# Nanobody substitutions against the MGS-like domain of carbamoyl phosphate synthase

The target is the MGS-like domain of the carbamoyl phosphate synthase large chain from Pasteurella multocida.

Target sequence: ERIPKTGKVFLSVNDADKPRLLPIARQLQESGYGLCATLGTAKFLREHGVAVQIINKVREGRPNIVDAIKNGEIAMVINTVSGLAETVTDGHAIRRSALQQKVFLQTTLAGAEALAGSVEYLADSEVYSLQDLHQRLL

Starting nanobody, numbered sequentially: QVQLVETGGGLVQPGGSLRLSCTASGFAFKHYWVTWYRQAPGKQRELVAVITAKRSETNYTDSVRGRFTISRDNTKNMVYLQMNSLKPEDTAVYYCNVLNWDSWGQGTQVTVSS

Folding the sequences together gives this model.
């Protein structure tokens, strides 16, 4: 599948994963993606100087991450919070929505690291048209 | 909190030059694609120039290509727009932003007039 050139990457990871998320987040920003995250992940990233938008979990009210996915606002999802330990309303809803909308989904840090490396490689070798850049701004 | 500050605008005669500056509080520009936009009265905000993060590659809208130069100084956490050979059509409020960030600064007014 083709890696999307534009959009935001949604980040929601376990506390244990947050330090490993930081270099991934920076690679994505340097490759031209915006970032959004749930509150806990966003606080961590902001504390380390990463510009990230806060977006609600499903249970925190609307608009939430599932709404953003369905509206086409999210290019990629990195969600490592345990699927078996989560209720149907949160982690499963996020992952189901991503699959239904054919949004790139990574549920492990290893997968997220590989994705970030792939987009970095493509961005380093890409000559961006003005039209491509304009789409990233919408 | 992240804030963007644009400075350097002013009144200038056709053919003149200005250099706009962009700073941000709360994060380091070196990790970001940074863009300049402008908005003339009654018009939609339009992209003017972009500079990428790692390689500092640049691109421009056709109407300013060859006249404007975007650059960065990561040691000062600054991004610039050097505007040469200014025309009345360049009159607008100019904004900087990082790519895909939805908050805007106040902008800086550029007026090109005799």
């Amino acid at each position: 599948e083709r890696i999307p050139k534009t959009g935001k990457v949604f980040l929601s990871v376990n506390d244990a994963d947050k330090p490993r998320l930081l270099p991934i987040a920076r690679q994505l920003q340097e490759s031209g993606y915006g970032l959004c995250a749930t509150l806990g992940t966003a606080k961590f990233l902001r504390e380390h100087g990463v510009a990230v938008q806060i977006i609600n979990k499903v249970r925190e009210g609307r608009p939430n991450i599932v709404d953003a996915i369905k509206n086409g606002e999210i290019a990629m999802v990195i969600n490592t919070v345990s699927g078996l330990a989560e209720t149907v309303t949160d982690g499963h809803a996020i992952r189901r929505s991503a699959l239904q909308q054919k949004v790139f989904l990574q549920t492990t840090l290893a997968g997220a690291e590989a994705l970030a490396g792939s987009v970095e490689y493509l961005a380093d070798s890409e000559v961006y048209s003005l039209q491509d850049l304009h789409q990233r701004l919408l | 909190q992240v804030q963007l500050v644009e400075t350097g605008g002013g009144l200038v005669q056709p053919g003149g030059s200005l250099r706009l500056s962009c700073t941000a509080s709360g994060f380091a520009f070196k990790h970001y694609w940074v863009t300049w936009y402008r908005q003339a009265p009654g018009k939609q905000r339009e992209l003017v120039a972009v500079i990428t993060a790692k390689r500092s590659e640049t691109n421009y809208t056709d109407s300013v290509r060859g006249r404007f130069t975007i650059s960065r100084d990561n040691t000062k956490n600054m991004v610039y727009l050097q505007m040469n050979s200014l025309k009345p059509e360049d009159t607008a409020v100019y904004y900087c932003n990082v790519l895909n960030w939805d908050s805007w600064g106040q902008g800086t007014q550029v007026t090109v007039s005799s």

All structures and outcomes here are computed predictions, not measurements.

1. Is the binder variant Ala53→Ser/Lys54→Arg likely to gain or lose affinity? Prediction: likely to gain a great deal. In CDR2, Ser53 rests against target Glu30, as alanine does. Lys54 forms a salt bridge with target Glu120, whereas Arg54 also reaches Glu30 and Asp124. Arginine's broad, charged tip plausibly suits this acidic cluster, although serine may contribute too. The variant becomes the parent sequence.

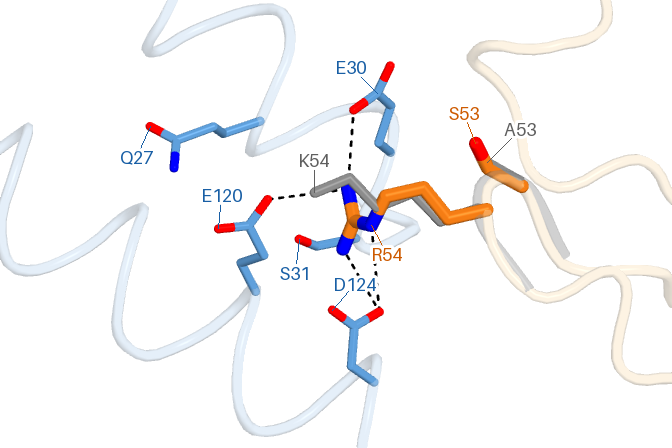
Ala53→Ser/Lys54→Arg near target Glu30, Glu120 and Asp124, with old side chains gray, new ones orange and target residues blue. The close-ups each come from a single predicted structure, whose polar contacts are dashed; the text follows the consensus of the predictions, so the two can differ.

2. Is binding lost with Val50→Ser/Val98→Thr? Prediction: yes, it declines steeply, and the variant cannot be reliably placed on the target. Val50 in CDR2 touches target Leu130 and Leu133, while Val98 in CDR3 has no consistent partner. Polar serine may suit those leucines poorly, or threonine may disturb the loop's base. The parent sequence stays.

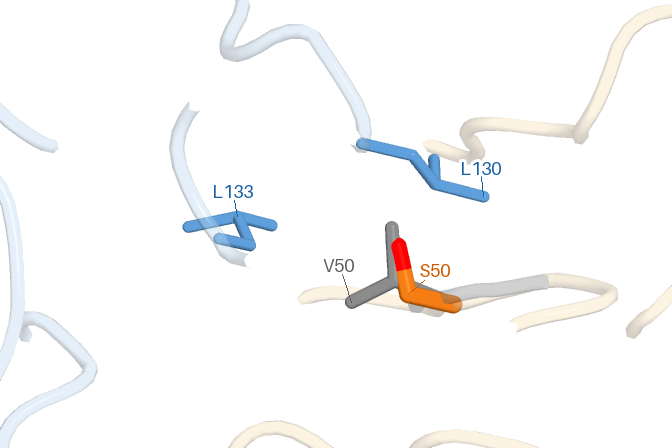
Val50→Ser, overlaid on the parent's pose, beside target Leu130 and Leu133.

3. Does Arg55→Lys/Asn100→His make a better or a worse binder? Prediction: a better binder. Lys55 in CDR2 preserves arginine's contacts with target Asp124. In CDR3, His100 keeps the hydrogen bonds to target Thr6 and Gly7, gives up the one to Gly32, and adds packing against Tyr33, Gly34 and Arg136. The binder's backbone at 100 and 102 now bonds to target Gln53. The ring may seat the loop more snugly, though neither substitution is tested alone. Both carry forward.

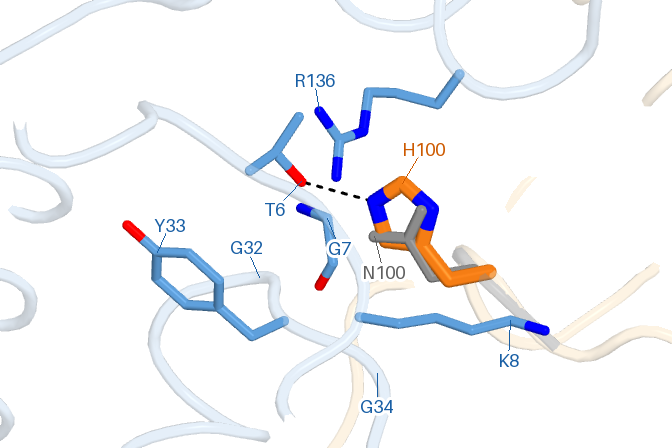
Asn100→His among target Thr6, Gly7, Tyr33, Gly34 and Arg136.

4. Is Trp33→Pro/Ser53→His likely to gain or lose affinity? Prediction: likely to lose heavily, with no dependable bound arrangement. Trp33 in CDR1 lies against target Ser31, Gly32 and Tyr128 and hydrogen-bonds to the Glu30 backbone. Proline offers neither that broad surface nor a hydrogen-bond donor, and His53 may crowd target Glu30. Neither is kept.

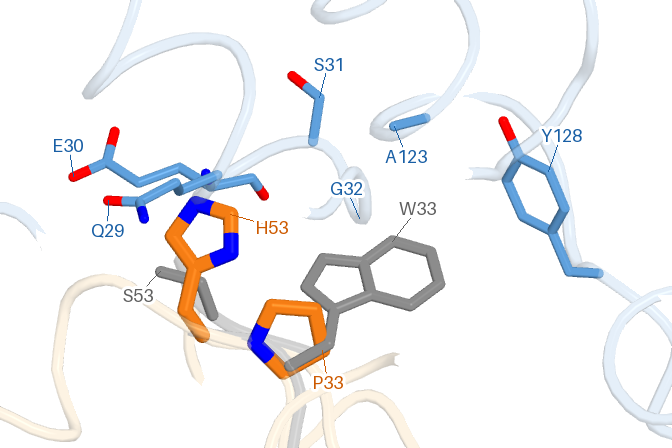
Trp33→Pro/Ser53→His, overlaid on the parent's pose, near target Glu30, Gly32 and Tyr128.

5. Is binding lost with Trp33→Ile/Arg54→Lys? Prediction: yes, it falls sharply, and no convincing complex emerges. Isoleucine is hydrophobic but lacks tryptophan's flat ring and its NH group. Lysine may reach less of the target's Glu30, Glu120 and Asp124 cluster than arginine does. Either could explain the loss, and both are discarded.

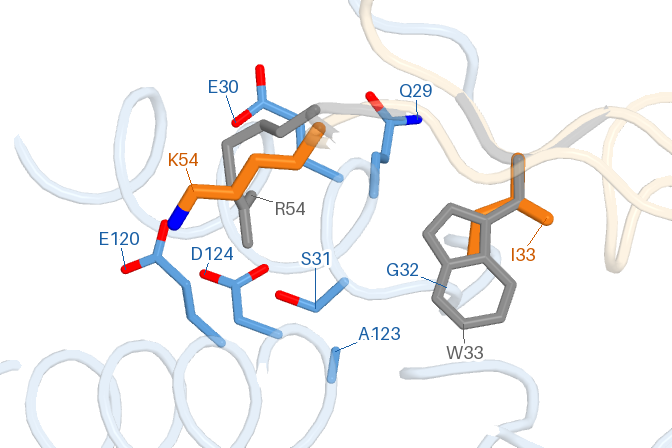
Trp33→Ile/Arg54→Lys, overlaid on the parent's pose, near target Glu30, Glu120 and Asp124.

6. Does Val50→Pro/Asn59→Trp make a better or a worse binder? Prediction: a far worse binder, whose placement is uncertain. In the parent's CDR2, Val50 meets target Leu130 and Leu133, and Asn59 hydrogen-bonds to the backbone of target Tyr128. Proline could distort the binder's strand, and tryptophan may be too bulky. The parent sequence stands.

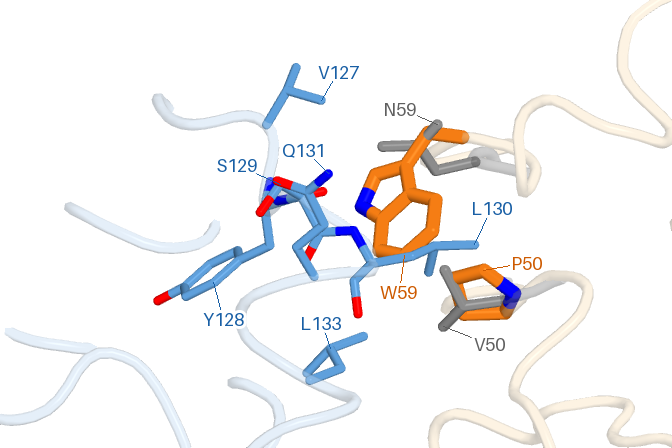
Val50→Pro/Asn59→Trp, overlaid on the parent's pose, near target Tyr128, Leu130 and Leu133.

7. Is His31→Arg/His100→Gln likely to gain or lose affinity? Prediction: likely to lose a great deal, leaving no trustworthy pose. His31 in CDR1 leans on target Arg26 and hydrogen-bonds to Glu30, so arginine here could bring like charges together. Flexible Gln100 may not reproduce the ring's fit against target Gly7, Tyr33 and Gly34. Both histidines stay.

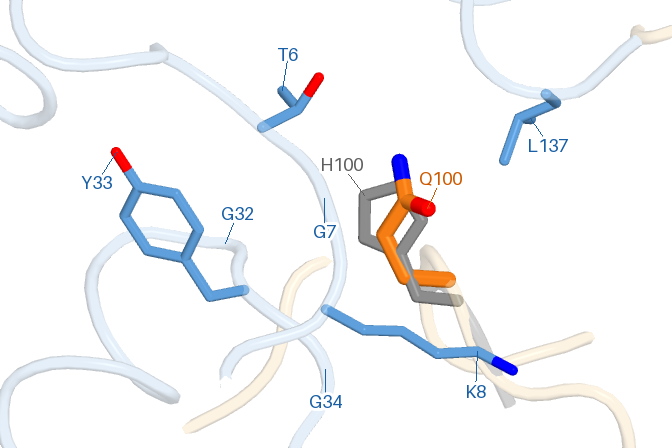
His100→Gln near target Thr6, Gly7, Tyr33 and Gly34.

8. Is binding lost with Glu57→Lys/Asn59→Ile? Prediction: no, it is gained. In CDR2, Glu57 only grazes target Glu126, whereas Lys57 hydrogen-bonds to the Asp124 backbone. Ile59 trades a hydrogen bond to target Tyr128 for packing against Leu130. Meanwhile, binder Lys55 loses its bond to target Asp124, and binder Val50 its contact with Leu130. A positive charge near acids and a nonpolar group near leucine may both help. Both join the parent sequence.

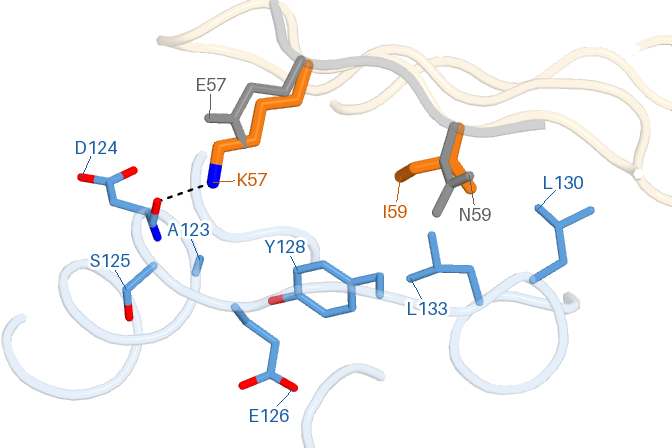
Glu57→Lys/Asn59→Ile beside target Asp124, Glu126, Tyr128 and Leu130.

9. Does His31→Tyr/Lys55→Arg make a better or a worse binder? Prediction: a worse binder. Tyr31 still touches target Arg26 and Glu30 but lacks histidine's side-chain hydrogen bond to Glu30. That loss may outweigh the gains, which include a salt bridge from Arg55 to target Asp124 and a backbone bond from binder Ala28 to target Gly49. The variant is set aside.

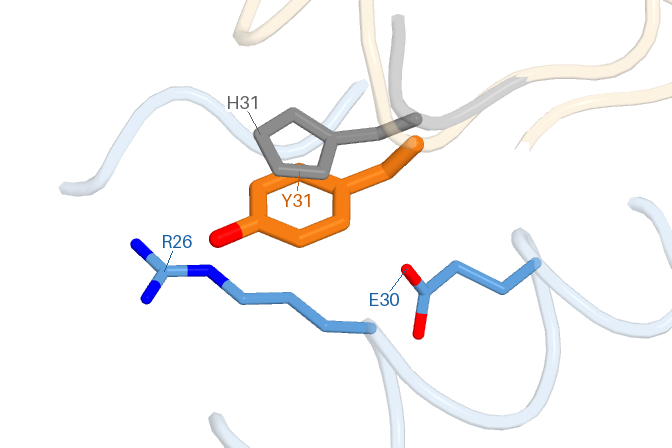
His31→Tyr beside target Arg26 and Glu30.

10. Is Val50→Thr/Asn97→Leu likely to gain or lose affinity? Prediction: likely to lose affinity. Thr50 retains valine's contact with target Leu133, though its hydroxyl may suit that nonpolar spot less well. Position 97 in CDR3 has no stable target contact before or after, yet nearby Leu99 and Asp102 lose packing against target Gly32 and Gln53, respectively, suggesting a loop shift. Neither substitution is kept.

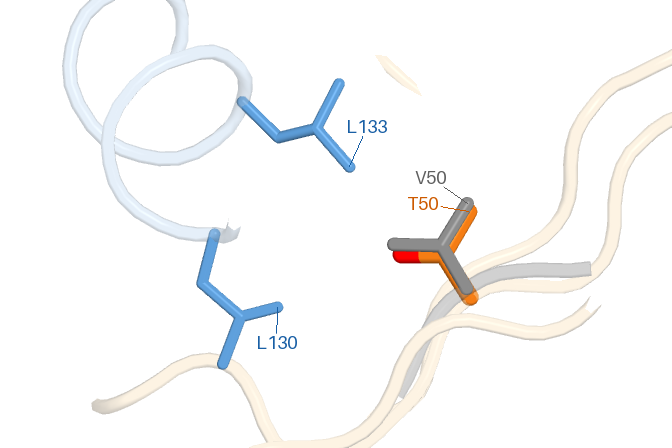
Val50→Thr beside target Leu130 and Leu133.

11. Is binding lost with His31→Tyr/His100→Tyr? Prediction: yes, it declines greatly. Tyr31 again lacks the side-chain bond to target Glu30. Tyr100 keeps the bonds to target Thr6 and Gly7 and touches Arg136, but loses Tyr33 and Gln135. Binder Asp102 also loses its salt bridge to target Lys8 and its backbone bond to Gln53. The larger ring may displace CDR3, adding to any cost at 31. The parent sequence stays.

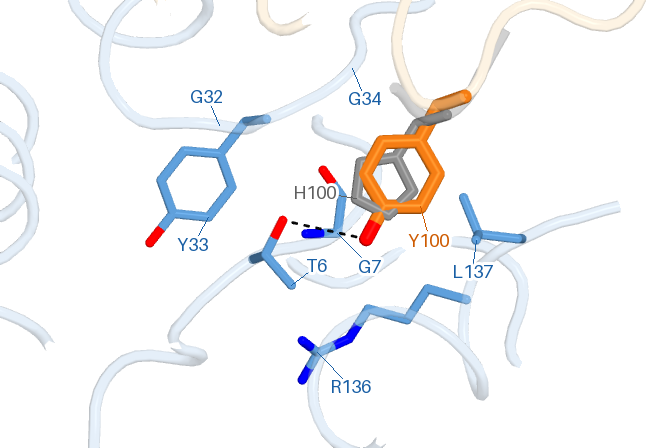
His100→Tyr near target Thr6, Gly7, Tyr33 and Arg136.

12. Does Ser53→Ala/Leu99→Phe make a better or a worse binder? Prediction: a worse binder. Ala53 still meets target Glu30. In CDR3, Phe99 keeps target Leu133 but exchanges Gly32 for Thr6 and Leu137, while binder Trp33 and Leu47 lose touch with Leu133. Phenylalanine may make its new contacts at its neighbors' expense, and serine's missing hydroxyl could also matter. Both substitutions are dropped.

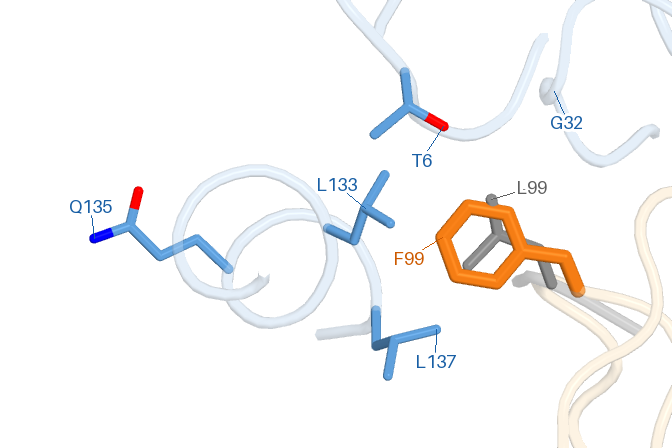
Leu99→Phe among target Thr6, Gly32, Leu133 and Leu137.

13. Is Ser53→Lys/Lys55→Thr likely to gain or lose affinity? Prediction: likely to lose heavily, with no reliable pose to inspect. Despite its complementary charge, lysine may be too long for serine's place against target Glu30. Threonine, in turn, removes a positive charge beside target Asp124. The parent sequence is unchanged.

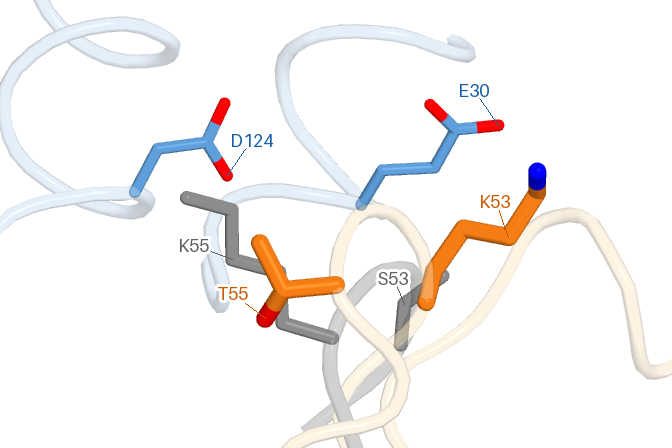
Ser53→Lys/Lys55→Thr near target Glu30 and Asp124.

14. Is binding lost with His31→Gly/Val50→Phe? Prediction: yes, it drops sharply. Gly31 merely brushes target Gln29 and Glu30, forfeiting the Arg26 packing and Glu30 hydrogen bonds. Phe50 reaches target Tyr128 as well as Leu133, but binder Leu99 leaves target Gly32. Lost CDR1 contacts and crowding at 50 are both plausible causes. Neither substitution carries forward.

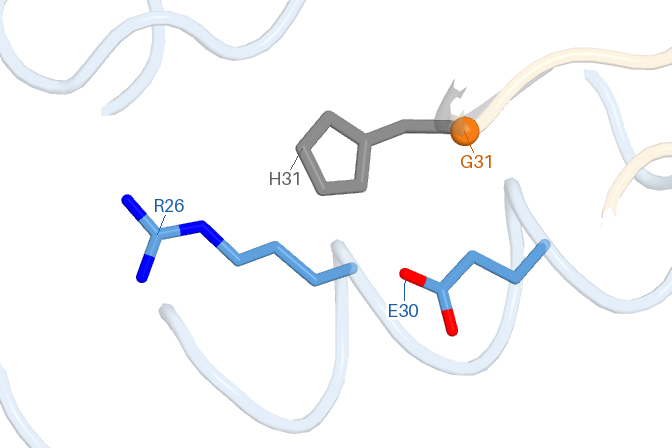
His31→Gly beside target Arg26 and Glu30.

15. Does Ser53→Gly/Leu99→Ile make a better or a worse binder? Prediction: a worse binder. Without a side chain, Gly53 hardly reaches target Glu30. Ile99, which branches closer to the backbone than leucine, keeps target Leu133 but misses Gly32. Together they appear to loosen the fit, and the parent sequence stands.

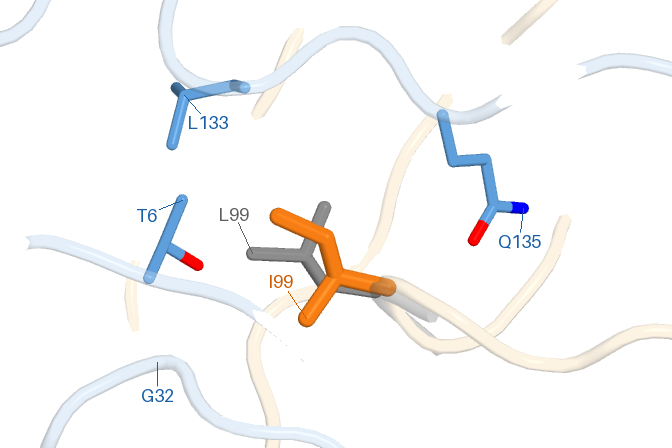
Leu99→Ile near target Gly32 and Leu133.

16. Is Lys55→Asn/Asp102→Ile likely to gain or lose affinity? Prediction: likely to lose a great deal. Asn55 retains little of lysine's contact with target Asp124. In CDR3, Ile102 cannot form aspartate's salt bridge with target Lys8, and the backbone bonds from binder positions 100 and 102 to target Gln53 disappear. Removing complementary charges from both loops probably contributes. The variant is discarded.

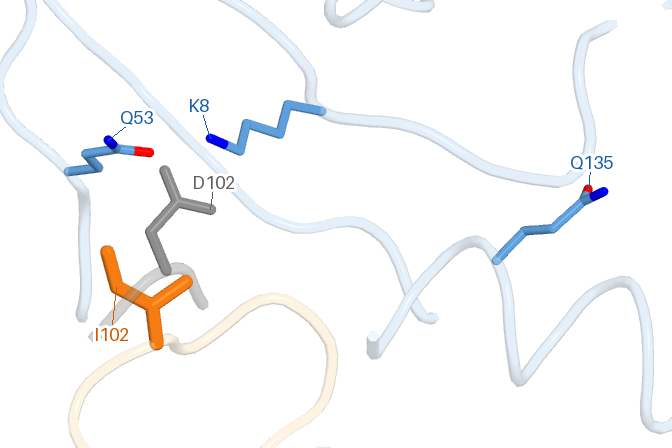
Asp102→Ile near target Lys8, Gln53 and Gln135.

17. Is binding lost with Asn97→Leu/Leu99→Lys? Prediction: yes, it declines steeply. Leu97 again has no lasting target contact. Lys99 hydrogen-bonds to the backbone of target Gly32 and touches Leu137 but abandons Leu133, while binder His100 loses target Thr6 and Tyr33. Placing a charge among leucines may be costly, though an indirect effect of Leu97 remains possible. Neither is kept.

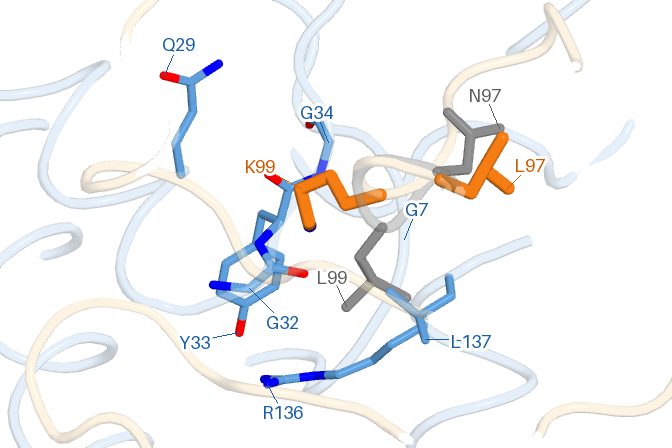
Asn97→Leu/Leu99→Lys with target Gly32, Tyr33 and Leu137.

The best predicted design is variant 8, which is computed to bind far better than the start and carries Ala53→Ser/Lys54→Arg/Arg55→Lys/Glu57→Lys/Asn59→Ile/Asn100→His.

Final sequence: QVQLVETGGGLVQPGGSLRLSCTASGFAFKHYWVTWYRQAPGKQRELVAVITSRKSKTIYTDSVRGRFTISRDNTKNMVYLQMNSLKPEDTAVYYCNVLHWDSWGQGTQVTVSS

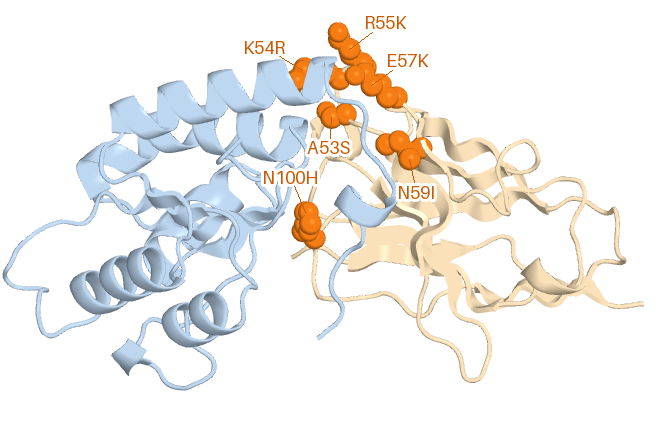
The final complex, with the target pale blue, the binder pale orange and side chains that differ from the start as orange spheres.

What does this target want from a binder? Because substitutions come in pairs, preferences at single positions are inferences. In CDR1, the predictions favor His31 and Trp33, rings that both pack and form hydrogen bonds around target Glu30, alongside Tyr32 against target Gln29 and Ala51. In CDR2, they favor a small serine at 53 and positive charges at 54, 55 and 57, with Arg54 spanning target Glu30, Glu120 and Asp124. Medium-sized nonpolar side chains, Val50, Ile59 and Leu99, join framework Leu47 in covering target Leu130 and Leu133. In CDR3, they favor His100 against target Thr6 and Gly7, and acidic Asp102 opposite target Lys8.

The predictions disfavor variants that replace the rings at 31, 33 or 100, put polar or bulky residues at 50 or 99, enlarge residue 53, or remove the charges at 55 and 102. A new contact alone is no assurance of better predicted binding, especially when neighboring residues lose theirs.